The target is a DUF3850 domain-containing protein from Gammaproteobacteria.

Target sequence: MVKQLNNRETTHKLKILPKHFRDVVSGNKKFEVRYNDRDYHVNDILILQEWNDEKSLFTGNFIRVCVTHILDDEKYLQKGYVILSIARVLNLTRDKATVAKENERDQ

Starting minibinder sequence: SNADYASFFDKNGNYTAAFFAALDKAQAISPDAAKAFLDFLDKQKGNKDPKAFKKALKKFYDDEKKKQQQ

Predicted starting complex, target first:
């Protein structure tokens, strides 16, 4: 099993309807309910992109959040669904991987 | 420090630390104030006067605090 390539996505771009986007951006909604088609893990980044479903277009607004906890329990959730606890990325204007690559130097 | 509307977004469109500091101040008043803050910012689009923006923001917080005193 250790021979499997771990080509797992750690950043997920997701559509979010405007009402839920407002709830997340305001800080009032600190979770996302998602069908688990992405193999989510704690520390993954979600890019929540505001999507106008009636016009079938992205508005251009987005927020980056970090997954801090995952509830994956069929006692509480429909099969295949997870609740992702989220926190905004407060300490970086850029994600950690990007900053690490940019800070490498021939010093 | 420059707390104008433009300071709340970086060149890529990400919300900045300044945005979250201002939002956290609104949320400390109430969850309703946090949502109202987003409406306030929408009305400030195109406002390039930092002094006018700073004054409007102070009035916003004062008004939201008064709502909590009811």
């Amino acid at each position: 099993m250790v021979k499997q390539l771990n080509n797992r996505e750690t950043t997920h771009k997701l559509k979010i309807l405007p009402k839920h986007f407002r709830d997340v951006v305001s800080g009032n909604k600190k979770f996302e309910v998602r069908y688990n088609d992405r193999d989510y893990h704690v520390n993954d980044i979600l890019i929540l992109q505001e999507w106008n479903d009636e016009k079938s277009l992205f508005t251009g607004n987005f927020i980056r959040v970090c997954v801090t906890h995952i509830l994956d329990d069929e006692k509480y959730l429909q099969k295949g669904y997870v609740i992702l606890s989220i926190a905004r990325v407060l300490n970086l204007t850029r994600d950690k991987a990007t900053v690490a690559k940019e800070n490498e130097r021939d010093q | 420090s420059n707390a104008d509307y433009a300071s709340f977004f970086d060149k890529n469109g990400n919300y900045t630390a300044a945005f979250f500091a201002a939002l956290d101040k609104a949320q400390a008043i109430s969850p309703d104030a946090a949502k109202a803050f987003l409406d306030f910012l929408d009305k400030q689009k195109g406002n390039k006067d930092p002094k006018a923006f700073k004054k409007a923001l102070k009035k916003f917080y004062d008004d939201e605090k008064k709502k909590q005193q009811q």

All structures and binding effects described here are computed, not measured.

## Candidate 1

The mutations are N14→Q + D24→Y + L38→Q. The binder's loop residue N14 rests on target F62, D24 in helix 1 forms a salt bridge with target R88, and L38 in helix 2 lies against target R22, V25 and S26. With these changes, predicted affinity falls sharply. Q14 keeps its contact, but Y24 only grazes R88, and Q38 hydrogen-bonds to the R22 backbone while leaving S26. Losing a charge pair and putting an amide beside nonpolar V25 may both be costly. The starting design remains the current lead.

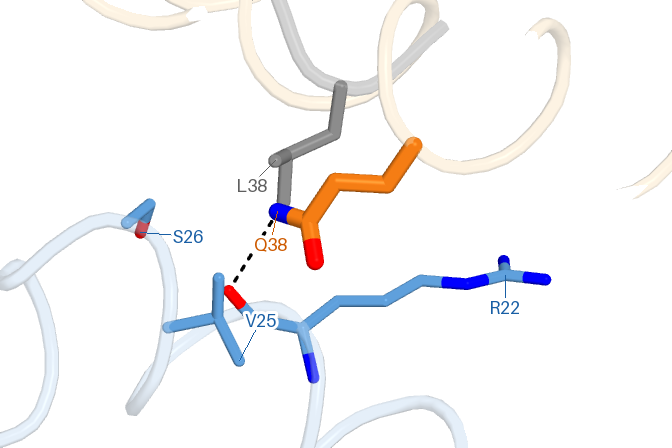
L38→Q beside target R22, V25 and S26, with the old side chain gray, the new one orange and target residues blue. The close-ups each come from a single predicted structure, whose polar contacts are dashed; the text counts only contacts that most of the models share.

## Candidate 2

In N14→D + Q27→R + L38→D, the newly varied site is helix 1 residue Q27, which hydrogen-bonds to target N28 and the backbone of target G27. The likely result is a large loss of affinity. No reliable binding mode emerges. Burying a carboxylate against target V25, where leucine was, is one plausible penalty.

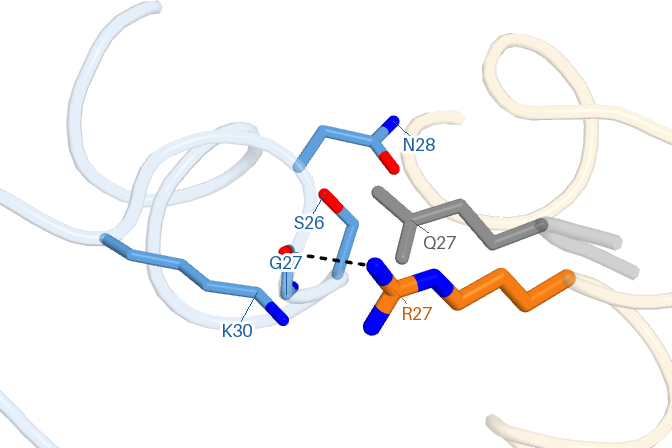
Q27→R with target S26, G27, N28 and K30.

## Candidate 3

Q27→K + L38→A replaces the same hydrogen-bonding glutamine and the leucine over target V25. Modelling suggests much poorer binding, with no dependable placement of the binder. Alanine may be too small to cover V25, and lysine cannot accept hydrogen bonds as glutamine can.

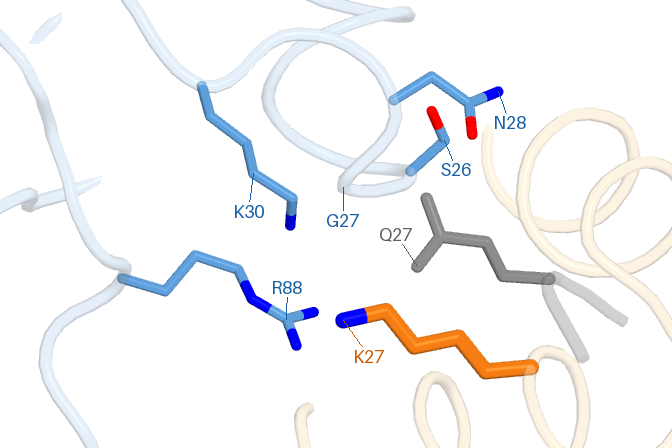
Q27→K with target S26, G27, N28, K30 and R88.

## Candidate 4

Y15→L + K35→D alters a loop tyrosine lying on target V25 and I63, and a helix 2 lysine that pairs with target D23 and makes a backbone hydrogen bond with target R22. Affinity will probably drop steeply. The complex is too uncertain to interpret, although an aspartate would be expected to repel D23.

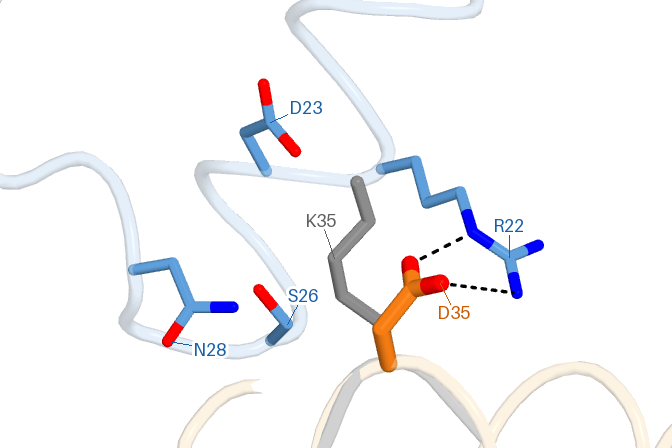
K35→D with target R22, D23, S26 and N28.

## Candidate 5

Y15→F + F20→W changes that tyrosine and a helix 1 phenylalanine seated on target I63, R88 and L90. The prediction is a major loss of affinity. F15 trades I63 for target F21, W20 trades L90 for target V25, and binder Q27 loses its hydrogen bonds. The rings appear to shift, suggesting that this surface needs a particular shape as well as aromatic character.

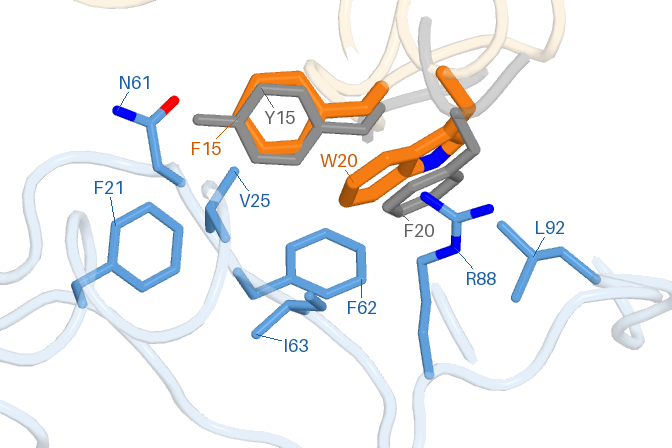
F20→W and Y15→F with target F21, V25, F62, I63 and R88.

## Candidate 6

L23→H + P31→Y affects a helix 1 leucine touching target S26 and a helix 2 proline whose backbone hydrogen-bonds to target N28. Calculations point to far weaker binding. They yield no trustworthy arrangement, perhaps because the new rings are too bulky for this region.

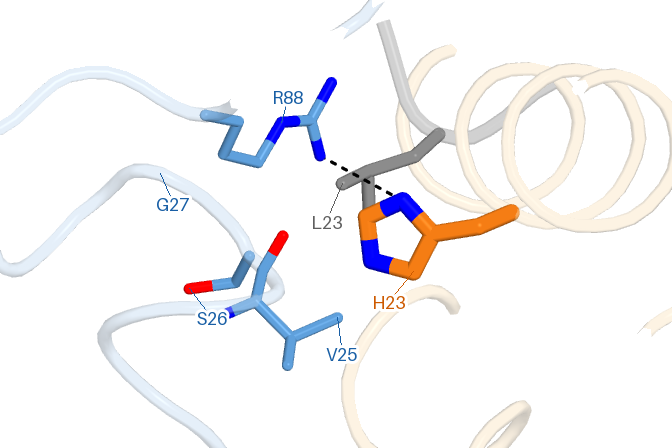
L23→H with target V25, S26, G27 and R88.

## Candidate 7

D24→Y + K35→Y replaces the binder's charged partners for target R88 and D23. Under this substitution, affinity is expected to decline greatly. The binder's position is unresolved, but neutral tyrosines cannot preserve either salt bridge.

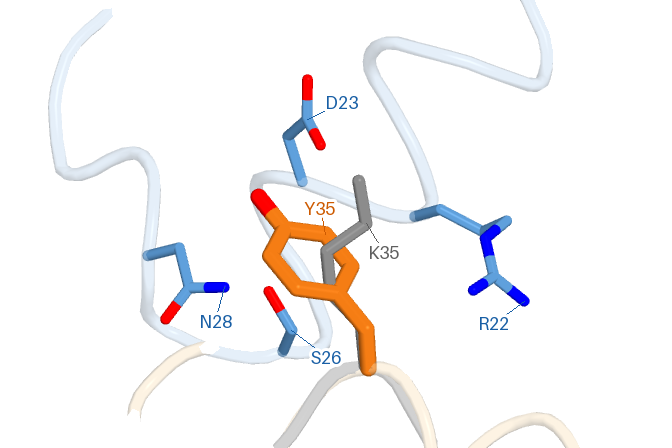
K35→Y, laid onto the earlier design's pose, with target R22, D23, S26 and N28.

## Candidate 8

D24→A + K35→E revisits the residues paired with target R88 and D23. A large affinity loss is the probable outcome, again without a credible complex. Alanine offers R88 no countercharge, and glutamate may repel D23.

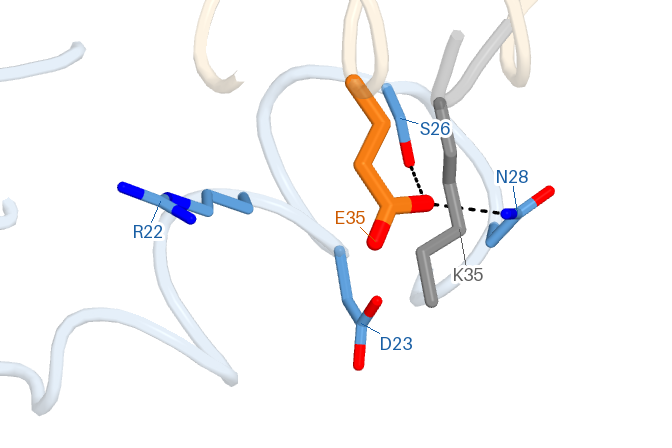
K35→E with target R22, D23, S26 and N28.

## Candidate 9

Y15→P + Q27→I exchanges the ring on target V25 and I63 and the amide bonded to target G27 and N28. The model indicates much worse binding and cannot place the binder with confidence. Proline restricts the loop and covers less surface, while isoleucine's side chain cannot hydrogen-bond; either could contribute.

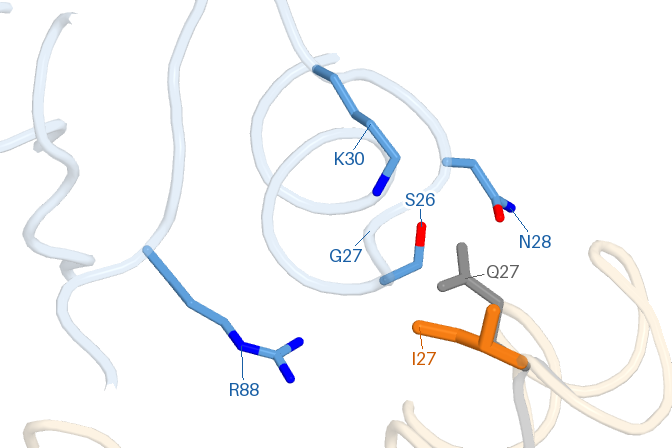
Q27→I, laid onto the earlier design's pose, with target S26, G27, N28, K30 and R88.

## Candidate 10

L23→F + A34→W changes residues that meet target S26 from helix 1 and helix 2, respectively. With this pair, affinity will probably fall substantially. No convincing docked structure results, and crowding around S26 is a reasonable guess at the cause.

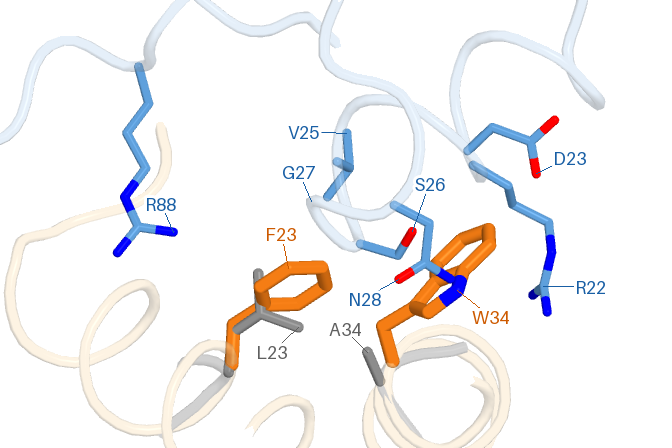
A34→W and L23→F, laid onto the earlier design's pose, with target V25, S26, G27 and N28.

## Candidate 11

L23→V + Q27→S + A34→G alters the same neighbors of target S26, along with the glutamine bonded to target G27 and N28. The prediction is a gain in affinity. V23 still touches S26, S27 hydrogen-bonds to its backbone, and G34 only brushes it. Binder L38 leaves S26, but binder N14, Y15 and A17 gain contacts with target N91, F21 and L90, respectively. Smaller side chains may let the binder settle more favorably, though their separate effects are unknown. This becomes the current lead, and all three mutations carry forward.

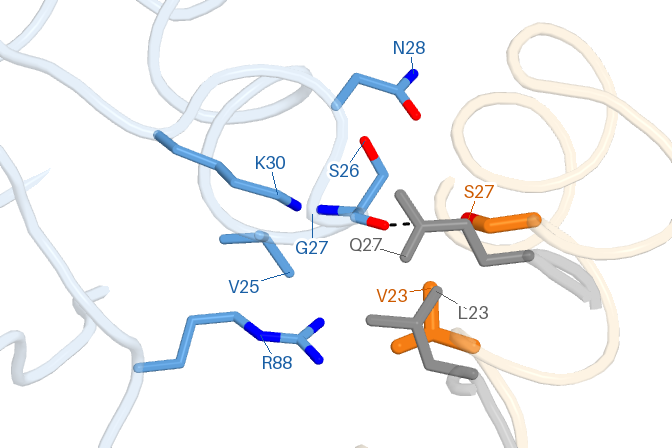
Q27→S and L23→V with target V25, S26, G27 and N28.

## Candidate 12

Y15→W + K35→F + D39→F replaces the tyrosine now on target F21, V25 and I63, the lysine paired with target D23, and a helix 2 aspartate paired with target R22. Modelling suggests far poorer binding than the current lead's. The interface is undefined, but phenylalanines would leave those target charges without their partners.

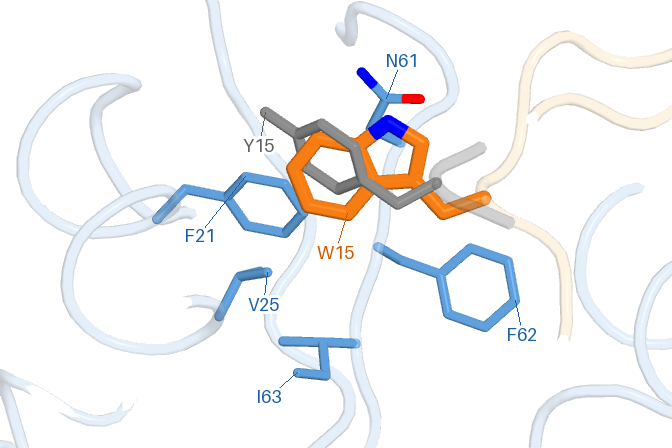
Y15→W with target F21, V25, N61, F62 and I63.

## Candidate 13

G34→V + K35→E changes the glycine skimming target S26 and the lysine paired with target D23. Given these mutations, affinity is expected to decrease markedly. V34 contacts S26, and E35 and binder D42 form salt bridges with target R22. However, the D23 pairing disappears, as do contacts from binder N14, Y15 and A17 to target N91, V25 and L90. The new charge pairs apparently cannot compensate.

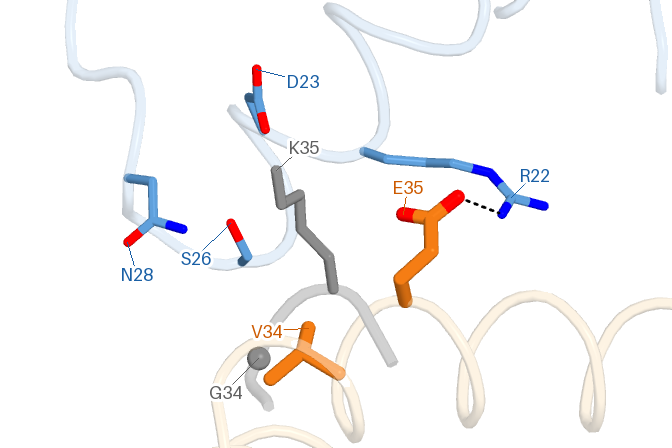
K35→E and G34→V with target R22, D23, S26 and N28.

## Candidate 14

D10→N + P31→S + K35→N involves a loop aspartate marginally touching target N91, the proline bonded to target N28, and the lysine paired with target D23. A severe loss of affinity is likely. N10 grazes target D95, S31 keeps the backbone bond, and N35 hydrogen-bonds to target D23, S26 and N28. Binder N14 and A17 lose target N91 and L90. Neutral hydrogen bonds may be a poor substitute for the salt bridge.

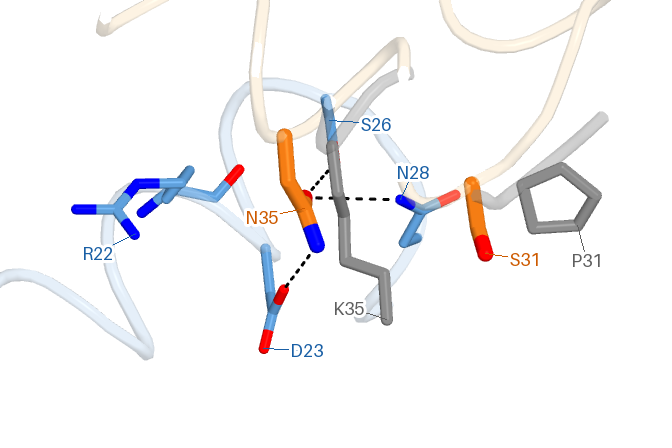
K35→N and P31→S with target R22, D23, S26 and N28.

## Candidate 15

G13→R + F20→H + K35→R changes a loop glycine at the edge of target F62, the ring on target I63, R88 and L90, and the partner of target D23. Calculations indicate much weaker binding, with no well-defined complex. Arginine keeps the charge at 35, so charge loss there is not the explanation. A polar histidine on I63 and L90, or the loss of glycine's flexibility, could be responsible.

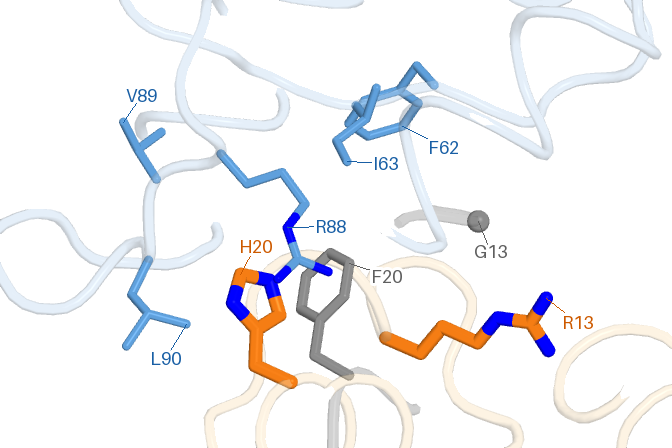
F20→H and G13→R with target F62, I63, R88, V89 and L90.

## Candidate 16

Y15→R + A17→I replaces the tyrosine on target F21, V25 and I63 and a helix 1 alanine against target L90. After these changes, affinity will probably be far lower. I17 retains L90, while R15 keeps V25 and hydrogen-bonds to the target F62 backbone but gives up F21 and I63. Binder K35 also loses its backbone bond with target R22. Reduced nonpolar coverage is a likely factor.

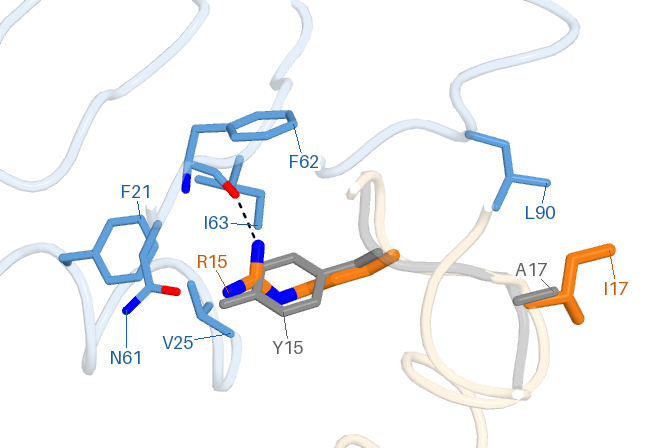
Y15→R and A17→I with target F21, V25, F62, I63 and L90.

## Candidate 17

N14→S + F19→V + D24→E alters the asparagine on target F62 and N91, a helix 1 ring on target V25, and the partner of target R88. The forecast is a large loss of affinity. No firm binding mode is found, so the cause is unclear, though the smaller residues at 14 and 19 could leave gaps.

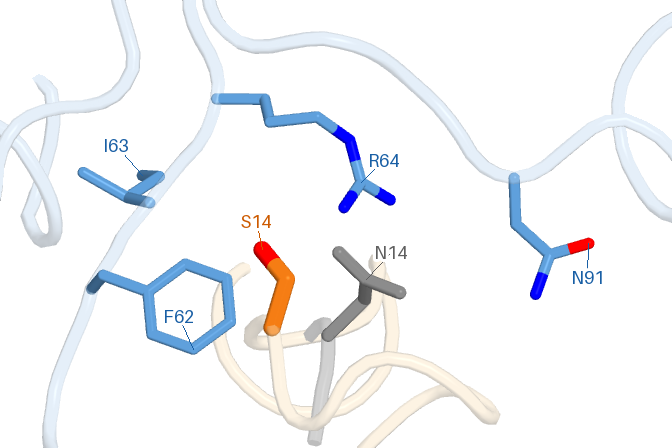
N14→S with target F62, I63, R64 and N91.

## Candidate 18

N12→M + L38→V changes a loop residue just reaching target F62 and the leucine on target R22 and V25. Modelling suggests better binding. M12 remains peripheral, whereas V38 adds target F21. Binder K35 and D39 now lie against R22, and D42 forms a salt bridge with it, although the V23 contact with target S26 and the K35 backbone bond are lost. A compact nonpolar valine may let helix 2 fit more closely, but a contribution from M12 cannot be excluded. Both mutations are kept.

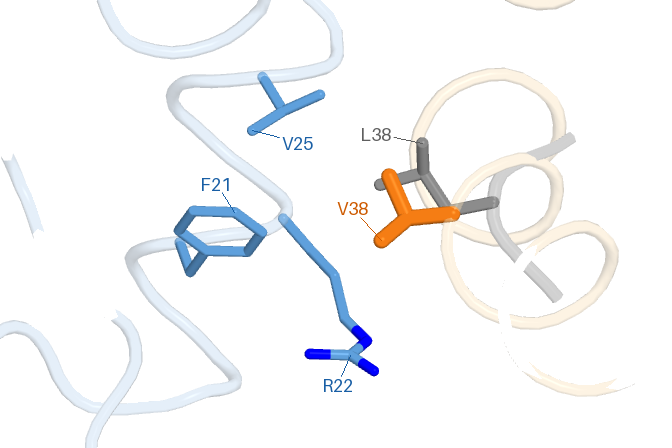
L38→V with target F21, R22 and V25.

## What the predictions favor

Candidate 18 is the best design overall, carrying N12→M + L23→V + Q27→S + A34→G + L38→V. Its interface is modelled with confidence, and it is predicted to bind far better than the starting design.

Final sequence: SNADYASFFDKMGNYTAAFFAAVDKASAISPDAGKAFVDFLDKQKGNKDPKAFKKALKKFYDDEKKKQQQ

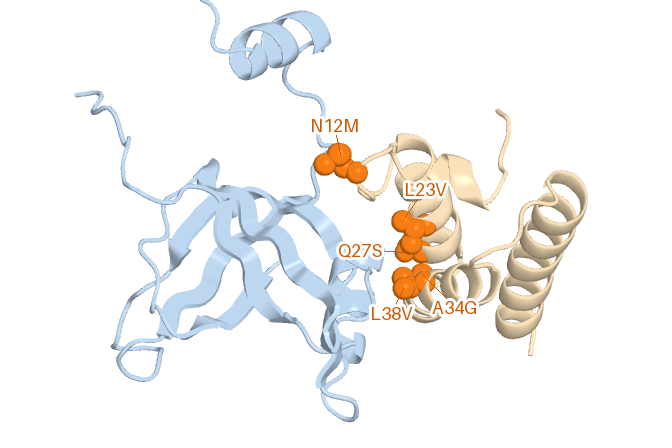
The final complex, with the target pale blue, the binder pale orange and side chains that differ from the start as orange spheres.

Every candidate combines mutations, so preferences at single positions are inferences. The predictions favor nonpolar coverage of target F21, V25, I63 and L90, supplied by the binder's aromatic Y15, F19 and F20, its small A17 and its compact V38. Binder N14 extends this surface to target F62 and N91. Around target S26 and N28, they favor small residues: valine at 23, glycine at 34, a hydrogen-bonding serine at 27, and P31 with its backbone bond.

Complementary charges complete the interface, with binder D24 facing target R88, K35 facing target D23, and D39 and D42 facing target R22. D42 also hydrogen-bonds to target N61, but sits near the like-charged target E50, a possible liability.

The predictions argue against bulky side chains near target S26, polar residues or alanine at binder position 38, and removing or reversing the paired charges. Every candidate that replaces binder N14, Y15, F20, D24 or K35 is predicted to bind much worse, even when the replacement is chemically similar, so these residues are best retained.